# A minibinder against a LytTr DNA-binding domain

The starting design was an 81-residue, mostly helical minibinder laid against the edge of a strand in its target, a LytTr DNA-binding domain-containing protein from Spirosomataceae. All structures and binding outcomes here came from calculation, not experiment.

Target: MKKCINADPHDIVMLKAEANYTVYYFKNGEKYISGFTLKIHEEKEELKSFIRVNRSHLLNPEHIKKLKTKDKVTRILMSNGVETHVSRRRNPFKAAL

Starting design: SEVTLDAEKAKIFLLFIKMVSKENPEAFKKLQKMSKEEIMEFFSKVADEFLKEVKKKGLKFKNLEEKVSAFTKFAVAKLLN

This is the structural model for those sequences.
């Protein structure tokens, strides 16, 4: 009955946009693939605390392990080992992430 | 110049920036005029002060959202004064 789209947000590490679909990454290592774009998922109420850091990554702050700013570049390491950067267009210091 | 935030501070930092950008335009404008290094130094200093206050008063938070909200009020007060 219930699928990953109704999952507890605490179990979601991050979402990643691929071509025309979105991948949910769960803390247990499972994945769920949605045919909707990352923008549509980003606007869901249950994901309002998640942070869009670039064109392809929506991150759950609860699963961040480290944030590092070096030479004007901010990188974020997630609990599942994924590392990504905060894009210039989504710079938290000039726009809301 | 390199600044690293551990897991706890990183969570609070990002949610703090998001909350201020949405809820306090005056504070957000002030942050926007600061360099990345100045913002990180401000955050680190205020986070240390906040944690000391939490320990001193025995404050408890039910979840991350509650902690971030309390931190944000504390930090905005420091930023605007």
């Amino acid at each position: 009955m219930k699928k990953c789209i109704n999952a507890d947000p605490h179990d979601i590490v991050m979402l990643k946009a691929e071509a025309n679909y979105t991948v949910y990454y769960f803390k247990n290592g499972e994945k769920y693939i949605s045919g909707f774009t990352l923008k549509i998922h980003e606007e869901k109420e249950e994901l309002k605390s998640f942070i869009r850091v670039n064109r392809s990554h929506l991150l759950n702050p609860e699963h961040i392990k480290k944030l590092k700013t070096k030479d004007k570049v901010t990188r974020i390491l997630m609990s599942n080992g994924v590392e990504t950067h905060v894009s210039r267009r989504r710079n938290p210091f000039k726009a809301a992430l | 110049s390199e600044v690293t935030l551990d897991a706890e501070k990183a969570k609070i930092f990002l949610l703090f920036i998001k909350m201020v950008s949405k809820e306090n335009p005056e504070a957000f404008k002030k942050l926007q005029k600061m360099s990345k290094e100045e913002i990180m130094e401000f955050f680190s200093k205020v986070a240390d002060e906040f944690l000391k206050e939490v320990k001193k008063k025995g404050l408890k938070f039910k979840n991350l959202e509650e902690k971030v909200s309390a931190f944000t009020k504390f930090a905005v007060a420091k930023l605007l004064n």

Binder Val3, Leu5 and Ala7 paired through backbone hydrogen bonds with target Thr69, Leu67 and Lys65. Helix 1 set Phe13 and Leu14 on a hydrophobic patch formed by target Ile51, Ile64, Leu67 and Phe93, while helix 3 reached target Leu67, Lys72 and Phe93. Each variant was built on the reference, the best design up to that point. Swaps always refer to binder residues.

## The strand and helix 1

Leu14Phe was predicted to diminish binding sharply. Leucine had rested on target Ile51, Ile64 and Leu67, and the variant could not be placed reliably. The larger ring may have fitted poorly in these surroundings.

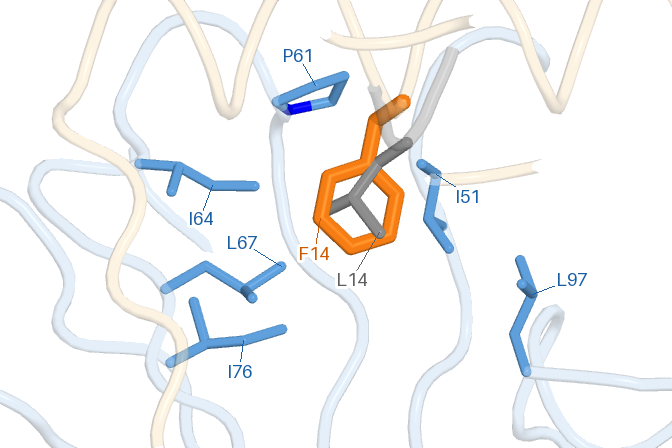
Leu14Phe near target Ile51, Ile64 and Leu67, with the old side chain gray, the new one orange and target residues blue. Only one of the repeated predictions is pictured each time, with dashes for its possible hydrogen bonds; the description keeps to bonds found in a majority of the models.

Predicted affinity fell steeply with Leu5Lys, Asp6Ile, Leu15Met and Phe28Leu, and no dependable complex emerged. Leu5 had lain against target Leu67 and Leu15 against Pro61, while the other two were peripheral. A charge beside Leu67 may have been costly, but no swap was isolated.

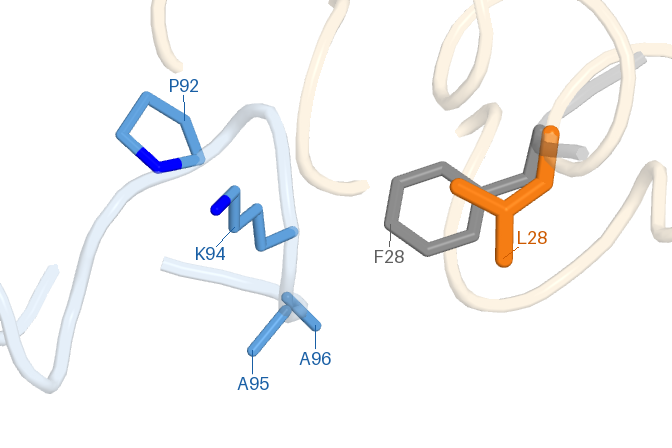
Phe28Leu, overlaid on the earlier pose, near target Pro92 and Ala96.

Leu5Glu, Ala7Glu, Ala10Ser and Phe13Val also lowered predicted affinity greatly, leaving the binding mode uncertain. Leu5 and Phe13 had covered target Leu67, Ala7 had met Lys65, and Ala10 had only grazed the surface. Together the swaps probably stripped away hydrophobic cover.

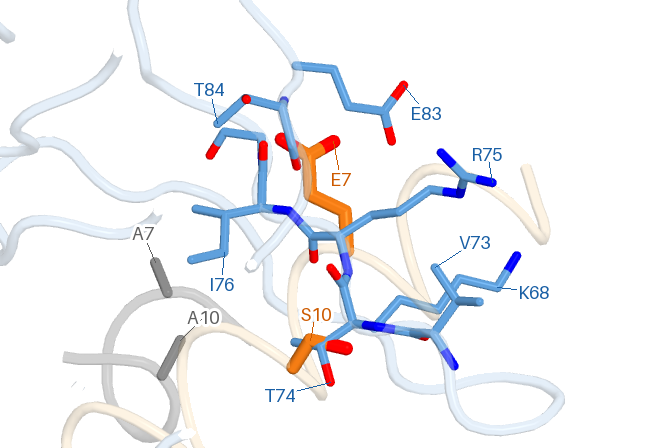
Ala7Glu and Ala10Ser, overlaid on the earlier pose, with target Lys68, Arg75 and Ile76.

Ser1Leu was predicted to diminish binding. Both side chains merely brushed target Thr69, Lys70 and Asp71, but the binder shifted. Its Lys11 gained a salt bridge to target Glu62, while contacts with target Lys66 and Pro61 and a hydrogen bond to Lys72 disappeared. The local contacts did not explain the movement.

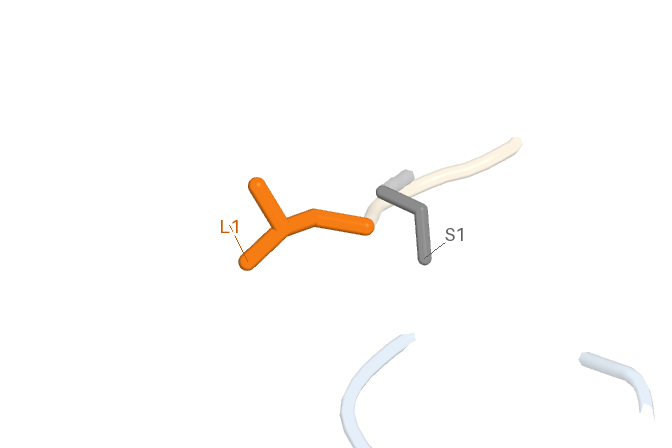
Ser1Leu, with no target residue near enough to draw.

A large fall in predicted affinity followed Leu5Phe, Ala7Arg, Phe13Lys and Lys18Asp, with no trustworthy placement. Besides altering the paired strand, this set put a charge where Phe13 had met target Leu67 and Phe93. It also removed Lys18's hydrogen bonds to the backbone of target Lys48 and Phe50, whose carbonyls an aspartate would be expected to repel.

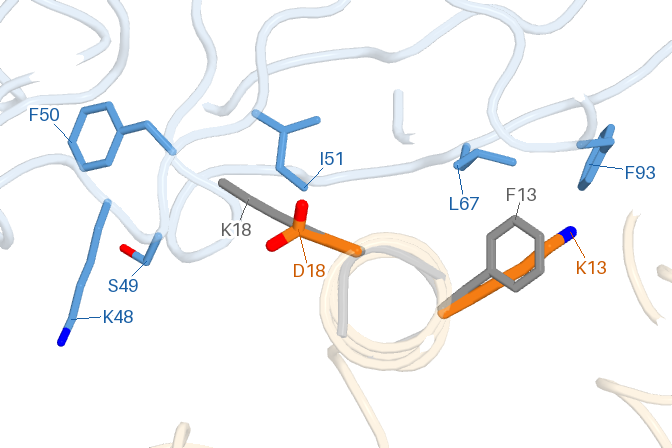
Lys18Asp and Phe13Lys, overlaid on the earlier pose, near target Lys48, Phe50, Leu67 and Phe93.

Leu5Met, Asp6Arg, Leu14Gly and Leu15Ile were predicted to diminish binding severely, again without a credible complex. Glycine left nothing to cover target Ile51, Ile64 and Leu67 and tends to destabilize helices, making it a plausible but unproven cause.

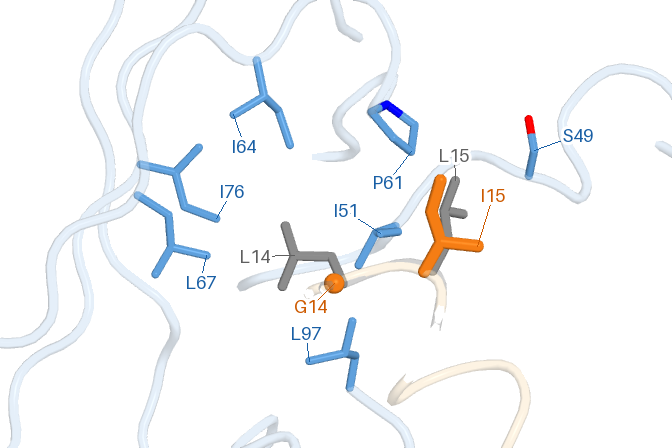
Leu14Gly and Leu15Ile, overlaid on the earlier pose, near target Ile51, Pro61, Ile64 and Leu67.

With Lys11Phe, predicted affinity fell. The ring kept lysine's contacts with target Pro61 and Glu62 but could not replace its hydrogen bond to the Glu62 backbone, and binder Leu15 lost Pro61. This acidic edge seemed to suit a polar, positive side chain.

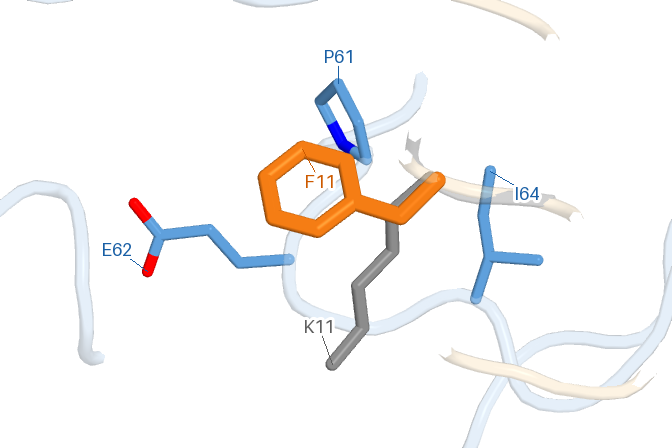
Lys11Phe beside target Pro61, Glu62 and Ile64.

## Helix 3 and the strand pairing

Asp6Trp, Leu14Tyr, Lys36Asn and Leu64Lys brought a steep drop in predicted affinity, and the binder's position was unresolved. Tyrosine brought a hydroxyl to the hydrophobic patch, and asparagine replaced a lysine that had reached target Lys72 and Phe93. The other two positions had been marginal, though blame could not be assigned. The starting design remained the reference.

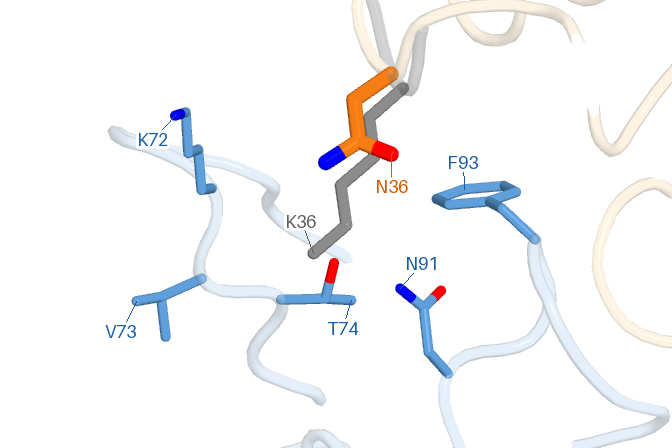
Lys36Asn, overlaid on the earlier pose, near target Lys72, Asn91 and Phe93.

Met40Val was predicted to boost binding and was carried forward. Methionine had pressed against target Leu67, whereas valine only skimmed Leu67 and Thr69. Binder Glu37 gained a hydrogen bond to the backbone of target Asp71, and binder Leu15 and Gln32 reached target Ile51 and Ala96, respectively. The shorter side chain may have let the helices settle closer.

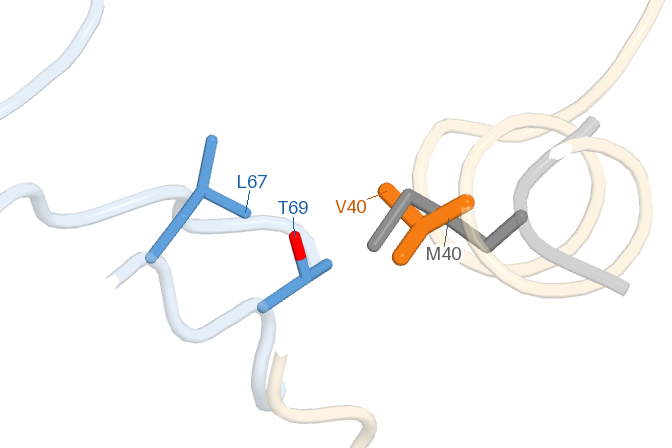
Met40Val beside target Leu67 and Thr69.

Predicted affinity fell far with Ala7Phe and Lys36Asp. Phe7 kept the pairing with target Lys65. Position 36 gave up target Lys72 and Leu97 for hydrogen bonds to Thr74 and Asn91, contact with Phe93 and a salt bridge to Lys94. These attractive-looking contacts did not explain the loss, which could have come from either swap.

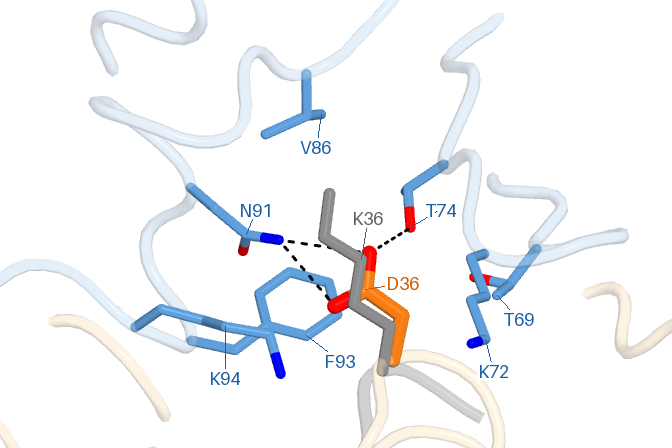
Lys36Asp among target Lys72, Thr74, Asn91 and Lys94.

Ala7Val alone was predicted to diminish binding greatly. The backbone bond to target Lys65 survived, but binder Ala10 lost target Leu67 and binder Leu14 lost target Ile76. Even modest extra bulk here may have pried helix 1 from the patch, which would fit the earlier variants with larger residues at this position.

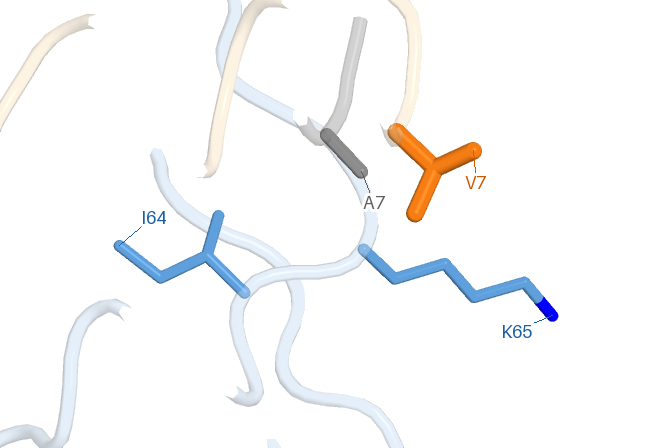
Ala7Val beside target Ile64 and Lys65.

Lys36Pro raised predicted affinity and joined the reference. Proline kept the contact with target Lys72 but not Leu97, and other contacts with target Leu97 and Ala96 also lapsed. The gain was therefore not evident from the contacts. Proline may have steadied the start of helix 3 while removing a positive charge near a target lysine.

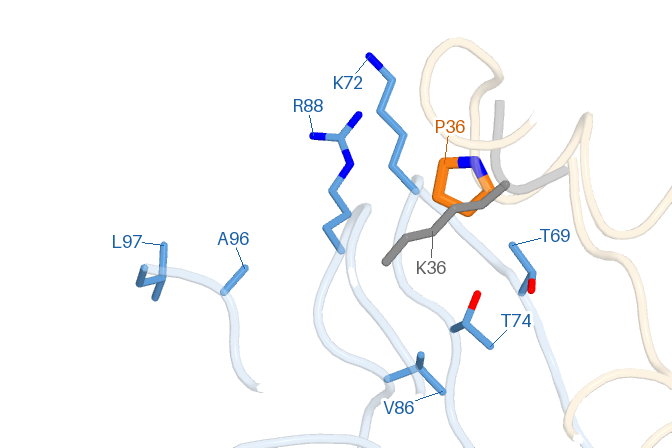
Lys36Pro near target Lys72, Ala96 and Leu97.

Glu37Tyr was predicted to diminish binding. Glutamate had leaned on target Thr69 and hydrogen-bonded to the backbone of Asp71 and Lys72, whereas tyrosine only grazed Thr69. A carboxylate probably suited this lysine-flanked loop better than a ring.

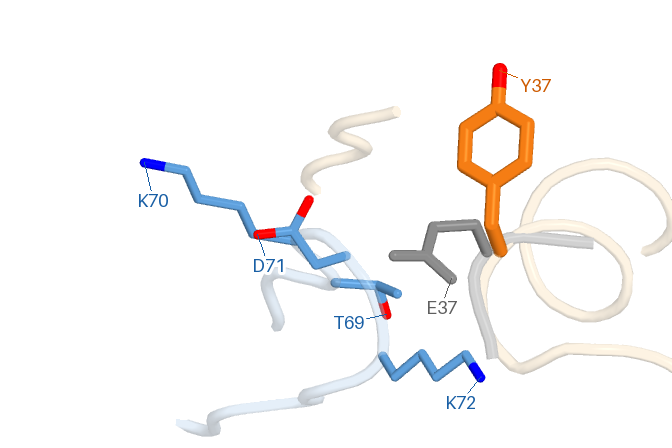
Glu37Tyr beside target Thr69, Asp71 and Lys72.

## The hydrophobic patch and its rim

Predicted affinity rose with Ile17Leu and Gln32Met, and both were kept. Leu17 retained target Phe93 but let go of Pro92. Gln32 had lacked a lasting contact, whereas Met32 made a backbone hydrogen bond to target Arg88, and binder Ser21 bonded to the backbone of target Phe93. The pair may have seated the target's C-terminal stretch better, though their shares were not separated.

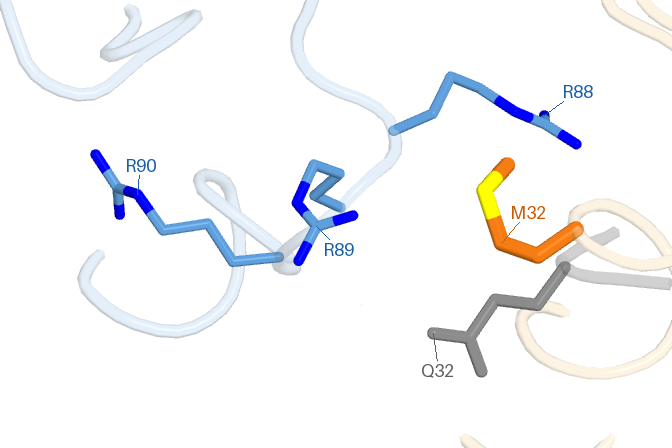
Gln32Met near target Arg88, Arg89 and Arg90.

Ala7Arg with Leu17Arg was predicted to diminish binding markedly. Arg7 kept the strand pairing and added a hydrogen bond to the backbone of target Glu62. Arg17 left target Phe93 and hovered near Val86, Ser87 and Arg88, while binder Leu14 lost target Leu67 and binder Ser21 and Phe28 lost Phe93. Bulk at position 7 and charge by the patch were both plausible causes.

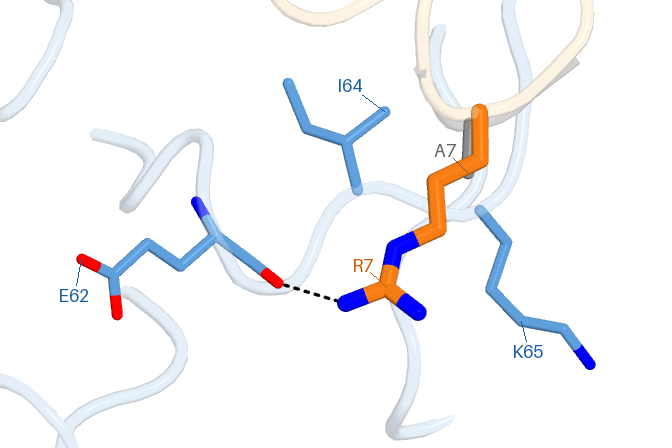
Ala7Arg beside target Glu62, Ile64 and Lys65.

Leu14Phe, Lys18Arg, Lys56Arg and Ala77Pro were together predicted to boost binding, giving a new reference. Phe14 kept leucine's contacts with target Ile51, Leu67 and Ile76 and added Ile64, Val86, Pro92 and Phe93. Arg18 held the backbone bonds to target Lys48 and Phe50 and added one to Ala96, though it left Phe93. Positions 56 and 77 had no persistent target contact. Since Leu14Phe alone had fared badly in the starting design, the ring's fit probably depended on the accompanying or earlier swaps.

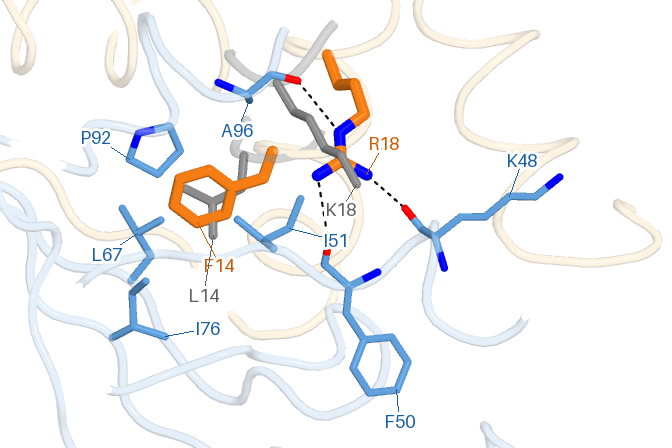
Leu14Phe and Lys18Arg among target Lys48, Phe50, Ile51, Leu67, Ile76 and Ala96.

Val40Ala left predicted affinity essentially unchanged and was not adopted. Valine by then rested on target Leu67, while alanine only brushed Thr69. Binder Ala10 picked up Leu67, and Phe28 gained target Phe93 as Phe13 and Pro36 lost it, so the changes may have offset each other.

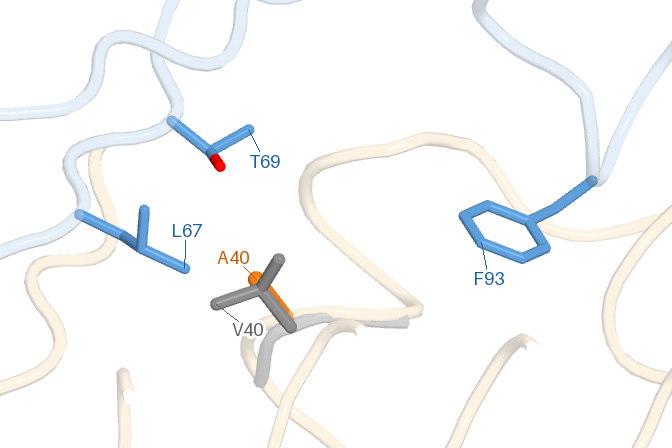
Val40Ala near target Leu67, Thr69 and Phe93.

## The final interface

The best design carried Leu14Phe, Ile17Leu, Lys18Arg, Gln32Met, Lys36Pro, Met40Val, Lys56Arg and Ala77Pro. Its interface was modelled with confidence, and its predicted affinity was far above that of the start.

Final design: SEVTLDAEKAKIFFLFLRMVSKENPEAFKKLMKMSPEEIVEFFSKVADEFLKEVKRKGLKFKNLEEKVSAFTKFAVPKLLN

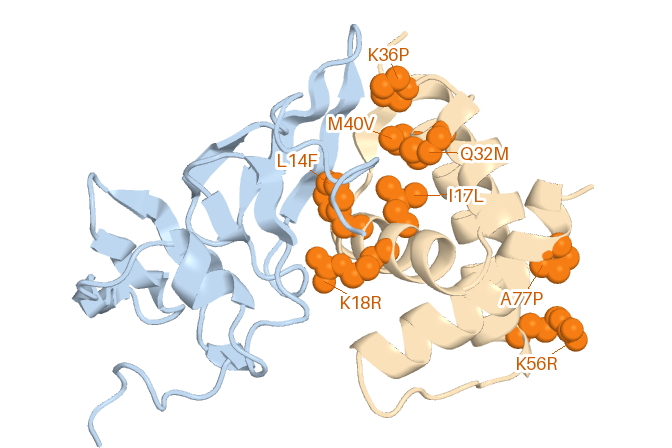
The final complex, with the target pale blue, the binder pale orange and side chains that differ from the start as orange spheres.

The predictions favored a binder strand paired with target Lys65, Leu67 and Thr69, with a small alanine at position 7. Leucine at 5 was never bettered, though it was changed only in combinations. The patch around target Ile51, Leu67 and Phe93 was best covered by hydrophobic residues at binder positions 13, 14 and 17, with phenylalanine at 14 favored only in the later context.

Around the rim, the models preferred lysine at 11 beside target Glu62, a positive hydrogen-bond donor at 18 for the backbone of target Lys48 and Phe50, and glutamate at 37 for the Asp71–Lys72 loop. Helix 3 did best with proline at 36 and a short nonpolar side chain at 40. The predictions argued against added bulk at 7, leucine at 1 and rings at 11 or 37, and, less conclusively, against charge or glycine over the hydrophobic patch.